# Side-chain substitutions in a minibinder directed at BspR

The target was BspR, the Bsa-specific regulator of Caballeronia glebae, represented by a sequence that may cover only one domain.

Target sequence: MGYASSITRIYIKAGTLKARLSFGETISPVVETIRTILARGVATGEFRRDVDALDFYVTLVGMGYYIVSGRFTLQEFLRRNYMDERALESISAMHVDMLLAYLRPPTGPTVAS

Starting sequence of the 80-residue minibinder: MILKVFYRQVKRLFKKIKEFSPANQIDLLKIMIIIIKAAIADDDDEDDKKKLKKFLKALQEAAKKGDKKSIKKVEKILKN

A model of the two together, with the target as the first chain:
Amino acid sequence: MGYASSITRIYIKAGTLKARLSFGETISPVVETIRTILARGVATGEFRRDVDALDFYVTLVGMGYYIVSGRFTLQEFLRRNYMDERALESISAMHVDMLLAYLRPPTGPTVAS
Amino acid sequence: MILKVFYRQVKRLFKKIKEFSPANQIDLLKIMIIIIKAAIADDDDEDDKKKLKKFLKALQEAAKKGDKKSIKKVEKILKN
Repeated sequence: MGYASSITRIYIKAGTLKARLSFGETISPVVETIRTILARGVATGEFRRDVDALDFYVTLVGMGYYIVSGRFTLQEFLRRNYMDERALESISAMHVDMLLAYLRPPTGPTVAS
Repeated sequence: MILKVFYRQVKRLFKKIKEFSPANQIDLLKIMIIIIKAAIADDDDEDDKKKLKKFLKALQEAAKKGDKKSIKKVEKILKN
């Protein structure tokens, strides 16, 4: 019973995020803003090509929402409290650094096709 | 709770802003605005929202003007 409740709670929180964004009918303008940002960085040579704007947005906010939505599971089963300031700072820095590292053009040659 | 996570993402992004050209610095500020707006939308605490709205206003001014003064204002807020 509690096991099923925990799983349901996780799915409800994820669905709640999606439902709020859909009900706000604002996701399209946010994704378009990100698409413009990505395109401008490609034009300046500062960002890699072919990053999907929706995937980028979902990754950007999803990294943060999982830390909050999963915090009880992480502490109960994996013994890490991500509401601790040092742990939160560390994982947030890694998330941002990963996103920026991905955005940078690859150092090796990219096939020009 | 989500406020703490998204605020730290923005703080880290801002730390990296000087690695980019002035035009892309404005775009990074716009990404920060997106993150902070998401945090405000998900938070029901009026005291948290008030602080975030002040920070959001500073970010929006920096993204609009792009000058050193407006970006420095954001930097001061992030240093506490």

The site was largely helical, with a nonpolar surface including target Leu60, Val61, Tyr65, Val96 and Leu100, and charged residues including Arg40, Glu46, Glu89 and Asp97. The binder met it with its first two helices and their connecting loop. All structures and binding outcomes described here were computed, and none was measured. Each candidate was made from and compared with the current lead, initially the starting design.

## 1. Binder position 8

With arginine 8 changed to lysine, the complex was predicted to form about as readily, and the lead stood. In the first helix, Arg8 had formed salt bridges with target Glu85 and Glu89. Lysine kept the Glu85 bridge and the packing against Leu88 and Glu89, suggesting that the Glu89 bridge was dispensable.

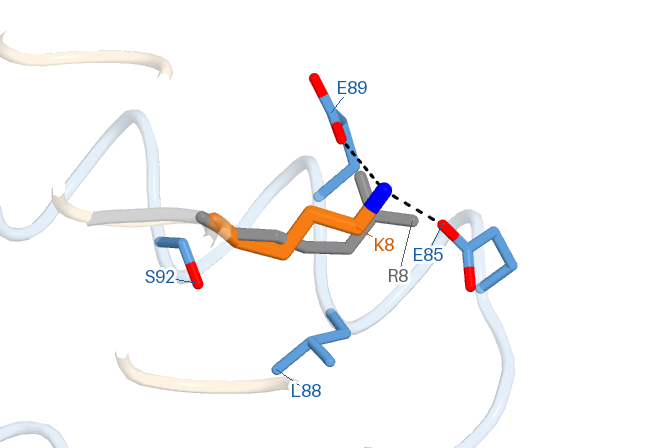
Arginine 8 to lysine near target Glu85, Leu88 and Glu89, with the old side chain gray, the new one orange and target residues blue. In every panel, a dashed line is a polar contact in that particular model; the text goes by what most predictions agree on, which may be fewer bonds.

## 2. Binder position 20

When phenylalanine 20 was changed to tyrosine, predicted affinity held, and the lead was unchanged. This loop residue had rested against target Phe47 and Leu100, whereas tyrosine touched only Phe47. Keeping an aromatic ring against Phe47 may have been sufficient.

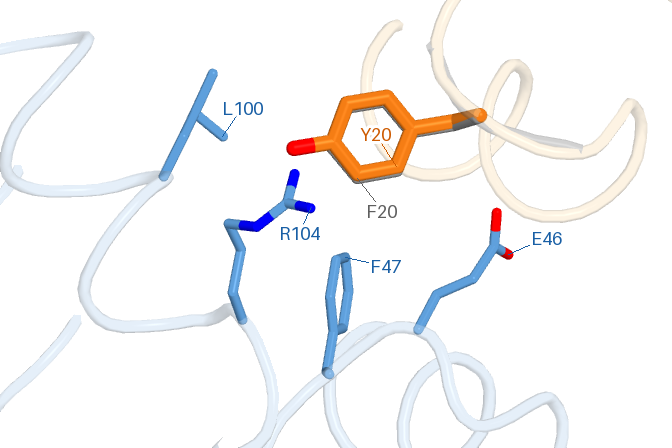
Phenylalanine 20 to tyrosine beside target Phe47 and Leu100.

## 3. Binder position 42

Under the substitution of aspartate 42 to asparagine, the modelled interaction was favoured, and this candidate became the current lead. The neutral amide, in the second helix, still lay against target Tyr65 but gave up the salt bridge to Arg20. Binder Ala38 gained contact with target Val61, while binder Ile2 and Gln9 lost target Tyr65 and Val96, respectively. These contacts did not readily explain the gain.

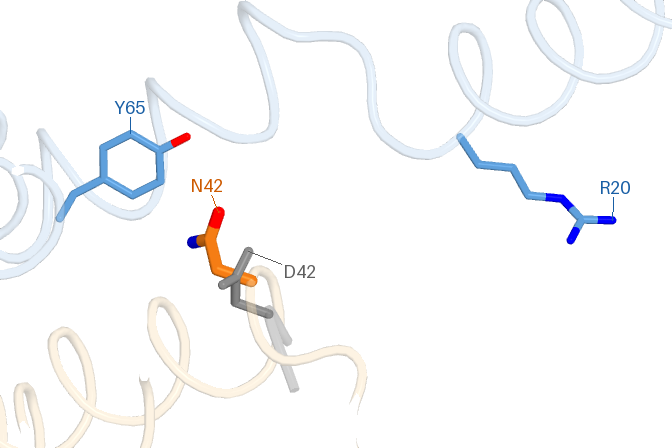
Aspartate 42 to asparagine near target Arg20 and Tyr65.

## 4. Binder position 6

The model suggested that changing phenylalanine 6 to methionine left affinity far lower, and the candidate was discarded. The ring had lain against target Gly64 from the first helix, but methionine made no stable contact. Binder Ile34 and Ala38 also lost their packing on target Tyr57 and Val61. Glycine leaves a helix surface exposed, which a flat ring probably covered better than a flexible chain.

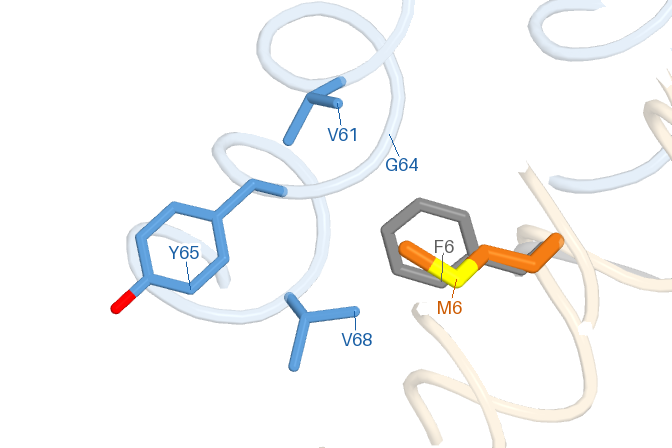
Phenylalanine 6 to methionine among target Val61, Gly64, Tyr65 and Val68.

## 5. Binder positions 8, 20 and 27

With arginine 8 to serine, phenylalanine 20 to leucine and aspartate 27 to tyrosine, the complex was predicted to form far less readily, and the lead stood. No reliable binding arrangement emerged. The substitutions removed the charge facing target Glu85 and Glu89, the ring against Phe47, and the second-helix acid paired with Arg40, but their effects could not be separated.

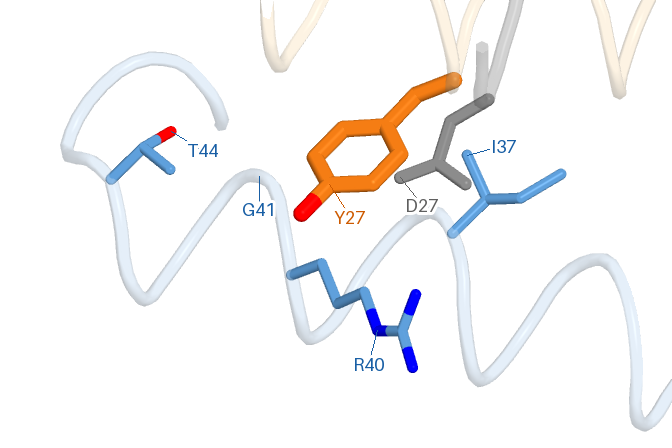
Aspartate 27 to tyrosine near target Ile37, Arg40 and Gly41.

## 6. Binder position 34

When isoleucine 34 was changed to arginine, predicted affinity held, and the lead remained. From the second helix, isoleucine had packed against target Val30, Ile34 and Tyr57, whereas arginine lay against Val30 and Thr33. Its long aliphatic stem may have replaced some packing, and a new salt bridge between binder Lys11 and target Glu89 may also have compensated.

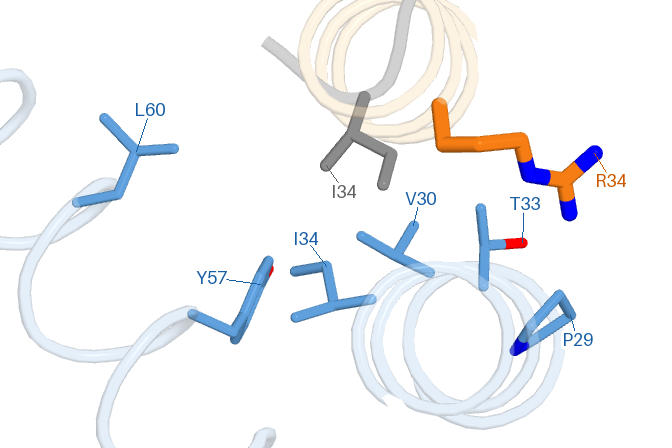
Isoleucine 34 to arginine near target Val30, Thr33, Ile34 and Tyr57.

## 7. Binder position 16

Under lysine 16 to threonine, the modelled interaction was strongly disfavoured, and the substitution was dropped. This first-helix position still touched target Leu100 but lost its salt bridge with Asp97. That ion pair was the likely cause, although threonine is also less suited to a helix.

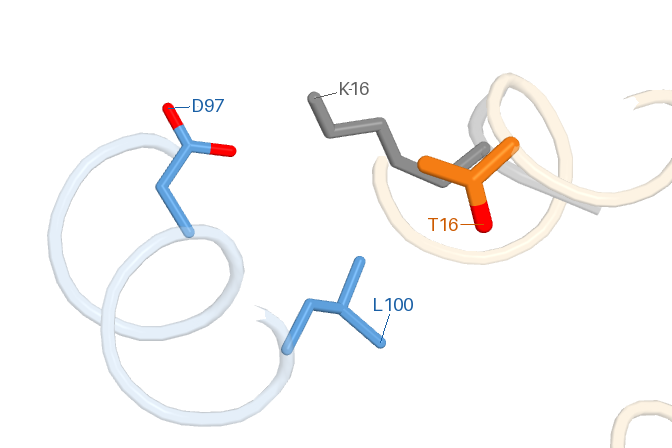
Lysine 16 to threonine beside target Asp97 and Leu100.

## 8. Binder positions 16, 19 and 24

The model suggested that lysine 16 to arginine, glutamate 19 to lysine and asparagine 24 to aspartate together left affinity far lower, so none was retained. The binder could not be placed with confidence. Glu19, in the first helix, had paired with target Arg104, and Asn24, in the second, had hydrogen-bonded to target Thr44 and Glu46. Arg16 preserved its charge, but Lys19 and Asp24 would face like charges in the earlier arrangement, a plausible but untested explanation.

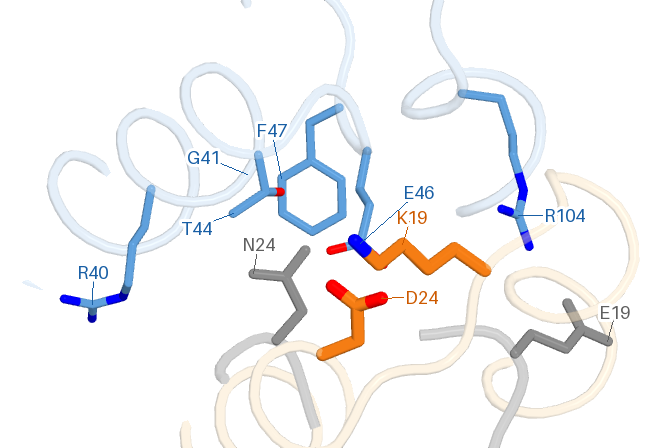
Asparagine 24 to aspartate and glutamate 19 to lysine, laid onto the earlier design's pose near target Thr44, Glu46 and Arg104.

## 9. Binder position 9

With glutamine 9 changed to tryptophan, the complex was predicted to form less readily, and the lead stood. Glutamine, in the first helix, had only grazed the target. Tryptophan packed against target Leu60, Met63, Gly64, Ser92, His95 and Val96 and hydrogen-bonded to His95. However, binder Val5 lost contact with target Gly64, Val68 and Leu88, suggesting that the bulky ring gained its place at a neighbour's expense.

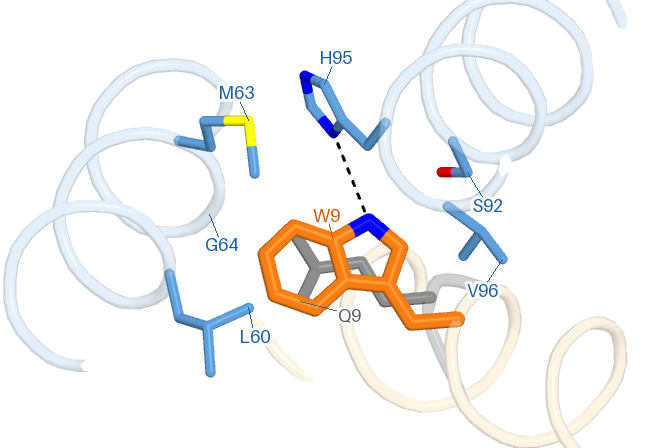
Glutamine 9 to tryptophan among target Leu60, Met63, His95 and Val96.

## 10. Binder positions 1, 8 and 37

When methionine 1 to proline, arginine 8 to glutamate and lysine 37 to glutamate were introduced together, predicted affinity rose, and all three entered the current lead. At the amino terminus, proline kept contact with target Arg71 and exchanged Met83 for Val68, while binder Val5 picked up Met83. Glu8 packed against target Leu88, Glu89 and Ser92, but forfeited the salt bridges and brought like charge near Glu89. Position 37, in the second helix, made no lasting contact before or after. No single substitution could be credited.

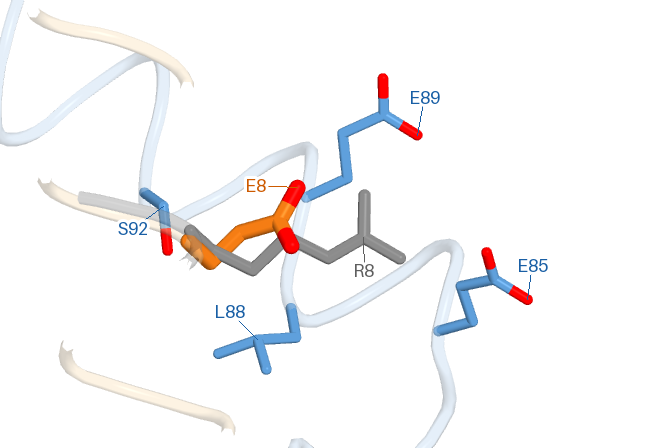
Arginine 8 to glutamate near target Glu85, Leu88, Glu89 and Ser92.

## 11. Binder position 8

Under glutamate 8 to lysine, the modelled interaction was essentially unaffected, and Glu8 stayed. Lysine restored salt bridges to target Glu85 and Glu89 and kept the packing on Leu88. Charge here therefore seemed to matter little, perhaps because exposed ion pairs compete with water.

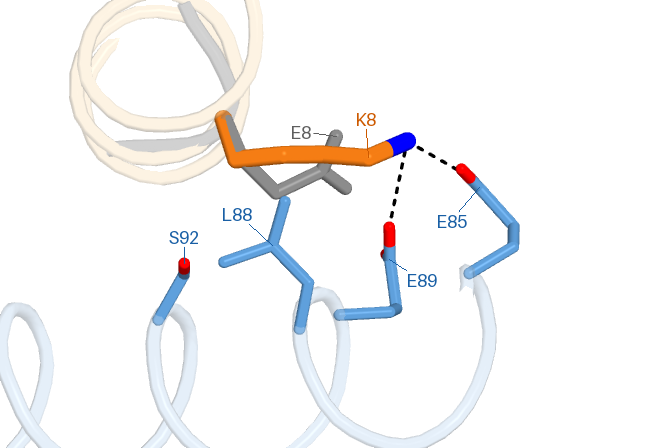
Glutamate 8 to lysine near target Glu85, Leu88 and Glu89.

## 12. Binder position 42

The model suggested that asparagine 42 to threonine left affinity about where it was, so Asn42 stayed. Asparagine by now only brushed target Tyr65, whereas threonine packed against it, and binder Phe6 lost target Val61. Either small, neutral side chain appeared acceptable.

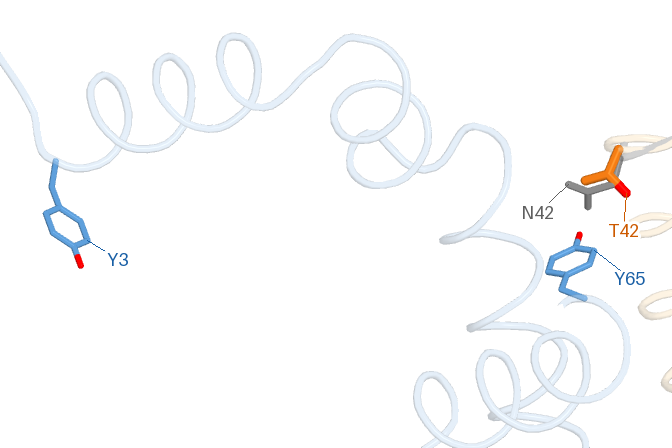
Asparagine 42 to threonine near target Tyr3 and Tyr65.

## 13. Binder positions 4, 20 and 27

With lysine 4 to asparagine, phenylalanine 20 to leucine and aspartate 27 to tyrosine, the complex was predicted to form far less readily, and the candidate was discarded. No dependable arrangement was found. Lys4, in the first helix, had hydrogen-bonded to the backbone of target Met83 and packed on Leu88. Leu20 and Tyr27 had also appeared in candidate 5, which cast suspicion on them without distinguishing between them.

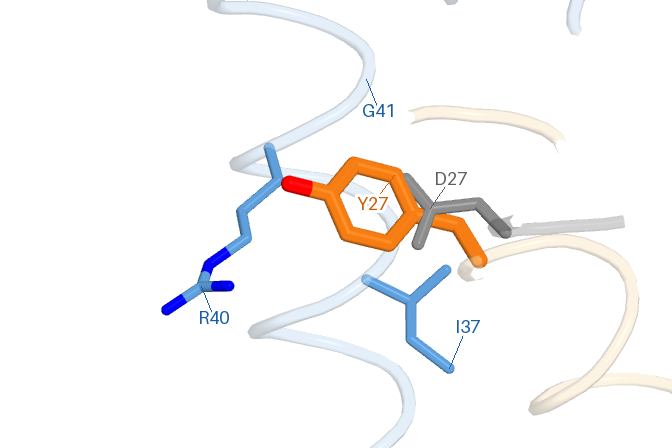
Aspartate 27 to tyrosine beside target Ile37, Arg40 and Gly41.

## 14. Binder position 21

When serine 21 was changed to aspartate, predicted affinity fell sharply, and the lead stood. This loop serine had hydrogen-bonded to target Glu46 through backbone and side chain. Aspartate lost those bonds and lay against target Arg40 instead. The binder shifted, and its Pro1, Lys4 and Val5 lost contacts with target Arg71, Met83 and Ile67. Replacing a hydroxyl donor with a carboxylate probably repelled Glu46.

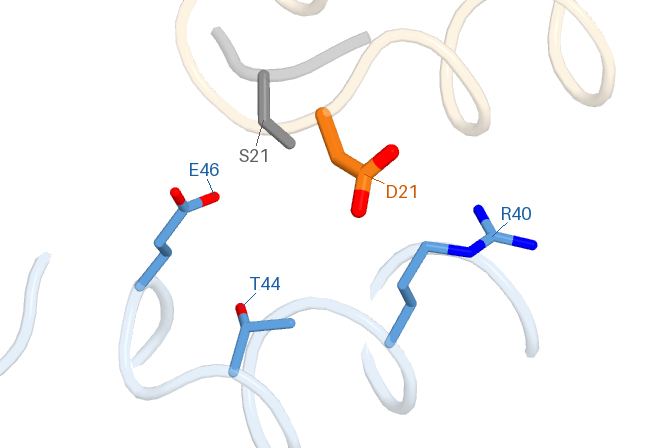
Serine 21 to aspartate near target Arg40, Thr44 and Glu46.

## 15. Binder position 38

Under alanine 38 to tryptophan, the modelled interaction was favoured, and this candidate became the current lead. From the second helix, alanine had reached only target Val61, whereas tryptophan also packed against Tyr65. Although binder Phe6 lost Val61, the large ring probably covered nonpolar surface that a methyl group had left open.

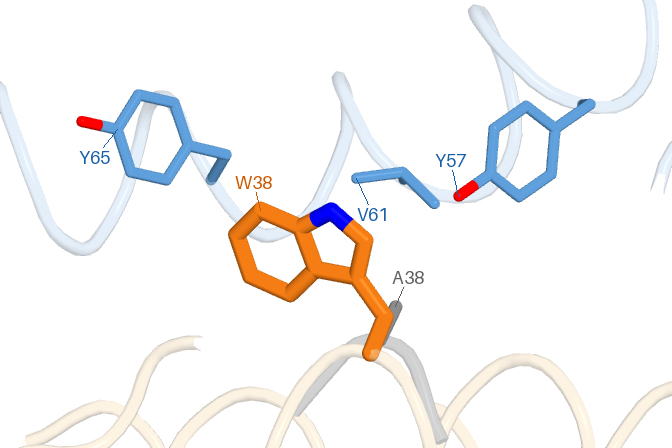
Alanine 38 to tryptophan near target Tyr57, Val61 and Tyr65.

## 16. Binder position 41

The model suggested that alanine 41 to aspartate left affinity about where it was, and the lead was kept. Neither residue engaged the target steadily from this second-helix position, so the added charge apparently found no lasting partner.

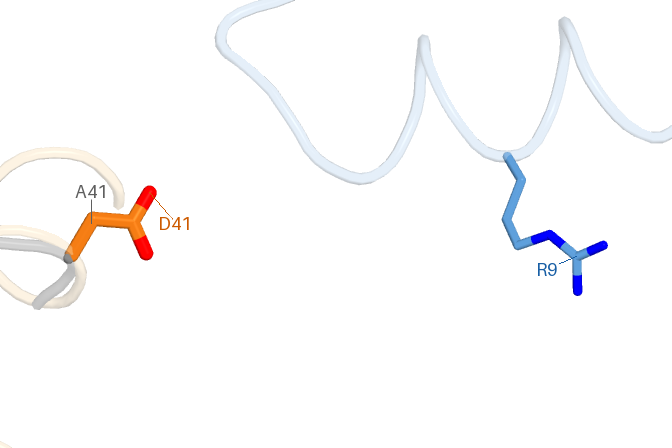
Alanine 41 to aspartate, shown with target Arg9.

## 17. Binder position 4

With lysine 4 changed to asparagine, the complex was predicted to form about as readily, and Lys4 stayed. The shorter side chain lost the hydrogen bond to target Met83 and scarcely reached Leu88. These contacts seemed dispensable, making Asn4 an unlikely cause of the loss in candidate 13.

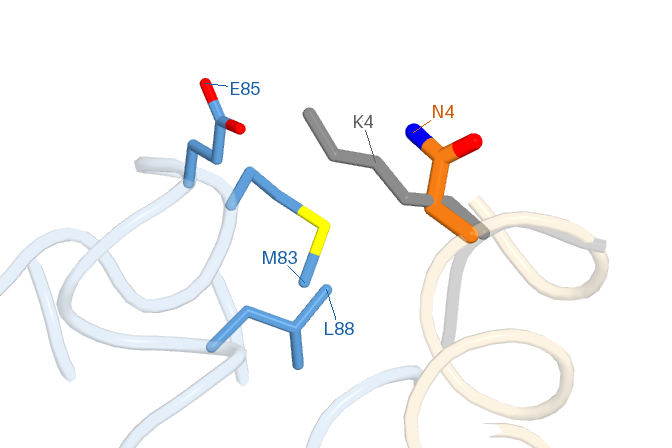
Lysine 4 to asparagine near target Met83, Glu85 and Leu88.

## 18. Binder position 27

When aspartate 27 alone was changed to tyrosine, predicted affinity fell sharply, and the substitution was rejected. Tyrosine packed against target Ile37, Arg40 and Gly41, but the Arg40 salt bridge disappeared, as did the hydrogen bond from binder Asn24 to target Thr44. Packing apparently could not replace these polar interactions. Tyr27 might thus account for candidates 5 and 13, leaving the effect of Leu20 unknown.

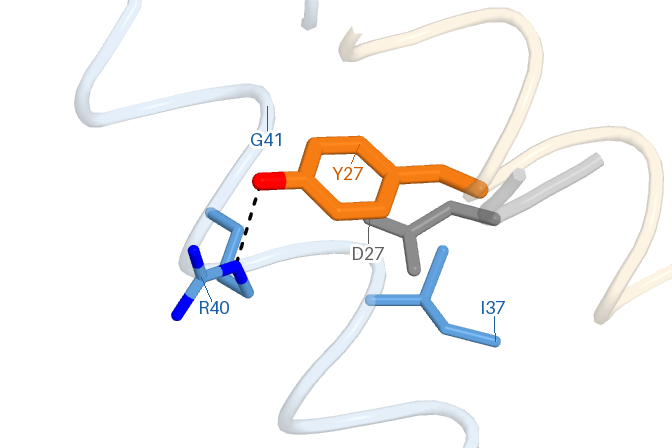
Aspartate 27 to tyrosine with target Ile37, Arg40 and Gly41.

## 19. Binder position 44

Under aspartate 44 to tyrosine, the modelled interaction was essentially unaffected, and the lead remained. Neither side chain made persistent contact from this loop beyond the second helix, which probably explained the indifference.

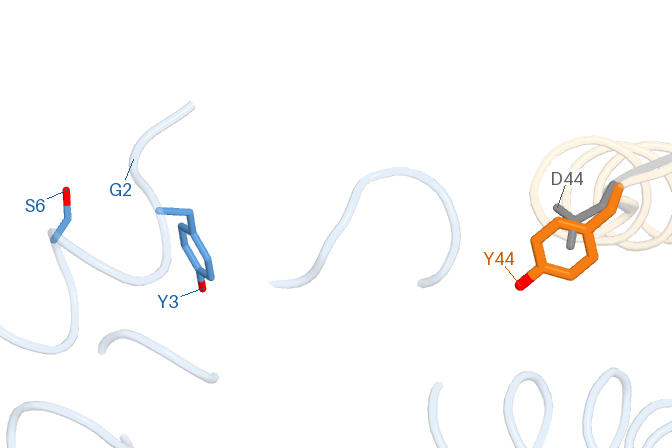
Aspartate 44 to tyrosine, shown with target Gly2, Tyr3 and Ser6.

## The resulting design and the target's preferences

Candidate 15 was the best overall, with a confidently modelled interface and a predicted ranking far above the starting design. It carried methionine 1 to proline, arginine 8 to glutamate, lysine 37 to glutamate, alanine 38 to tryptophan and aspartate 42 to asparagine.

Final sequence: PILKVFYEQVKRLFKKIKEFSPANQIDLLKIMIIIIEWAIANDDDEDDKKKLKKFLKALQEAAKKGDKKSIKKVEKILKN

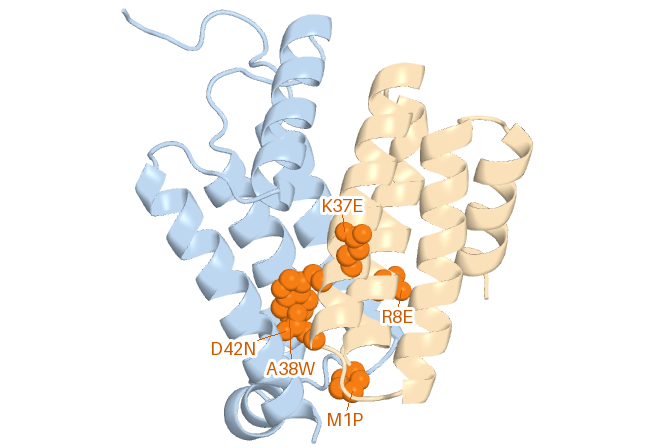
The whole final complex, with the target pale blue, the binder pale orange and side chains differing from the start as orange spheres.

The predictions favoured an aromatic ring at binder position 6 over target Gly64 and a large one at 38 against target Val61 and Tyr65. Binder Val5, Leu13, Ile31 and Ile35 supplied further nonpolar packing, although they were never varied, and either phenylalanine or tyrosine served at 20 against target Phe47.

Among polar positions, the predictions favoured lysine at binder 16 for target Asp97, serine at 21 for Glu46, aspartate at 27 for Arg40, and a small neutral residue at 42. Binder Glu19 and Asn24 also had matching partners but were never changed alone. Positions 4, 8, 34, 41 and 44 tolerated the single substitutions tried. The predictions argued against methionine at 6, excess bulk at 9, an acid facing target Glu46, and giving up the salt bridges at 16 or 27, even in exchange for more packing.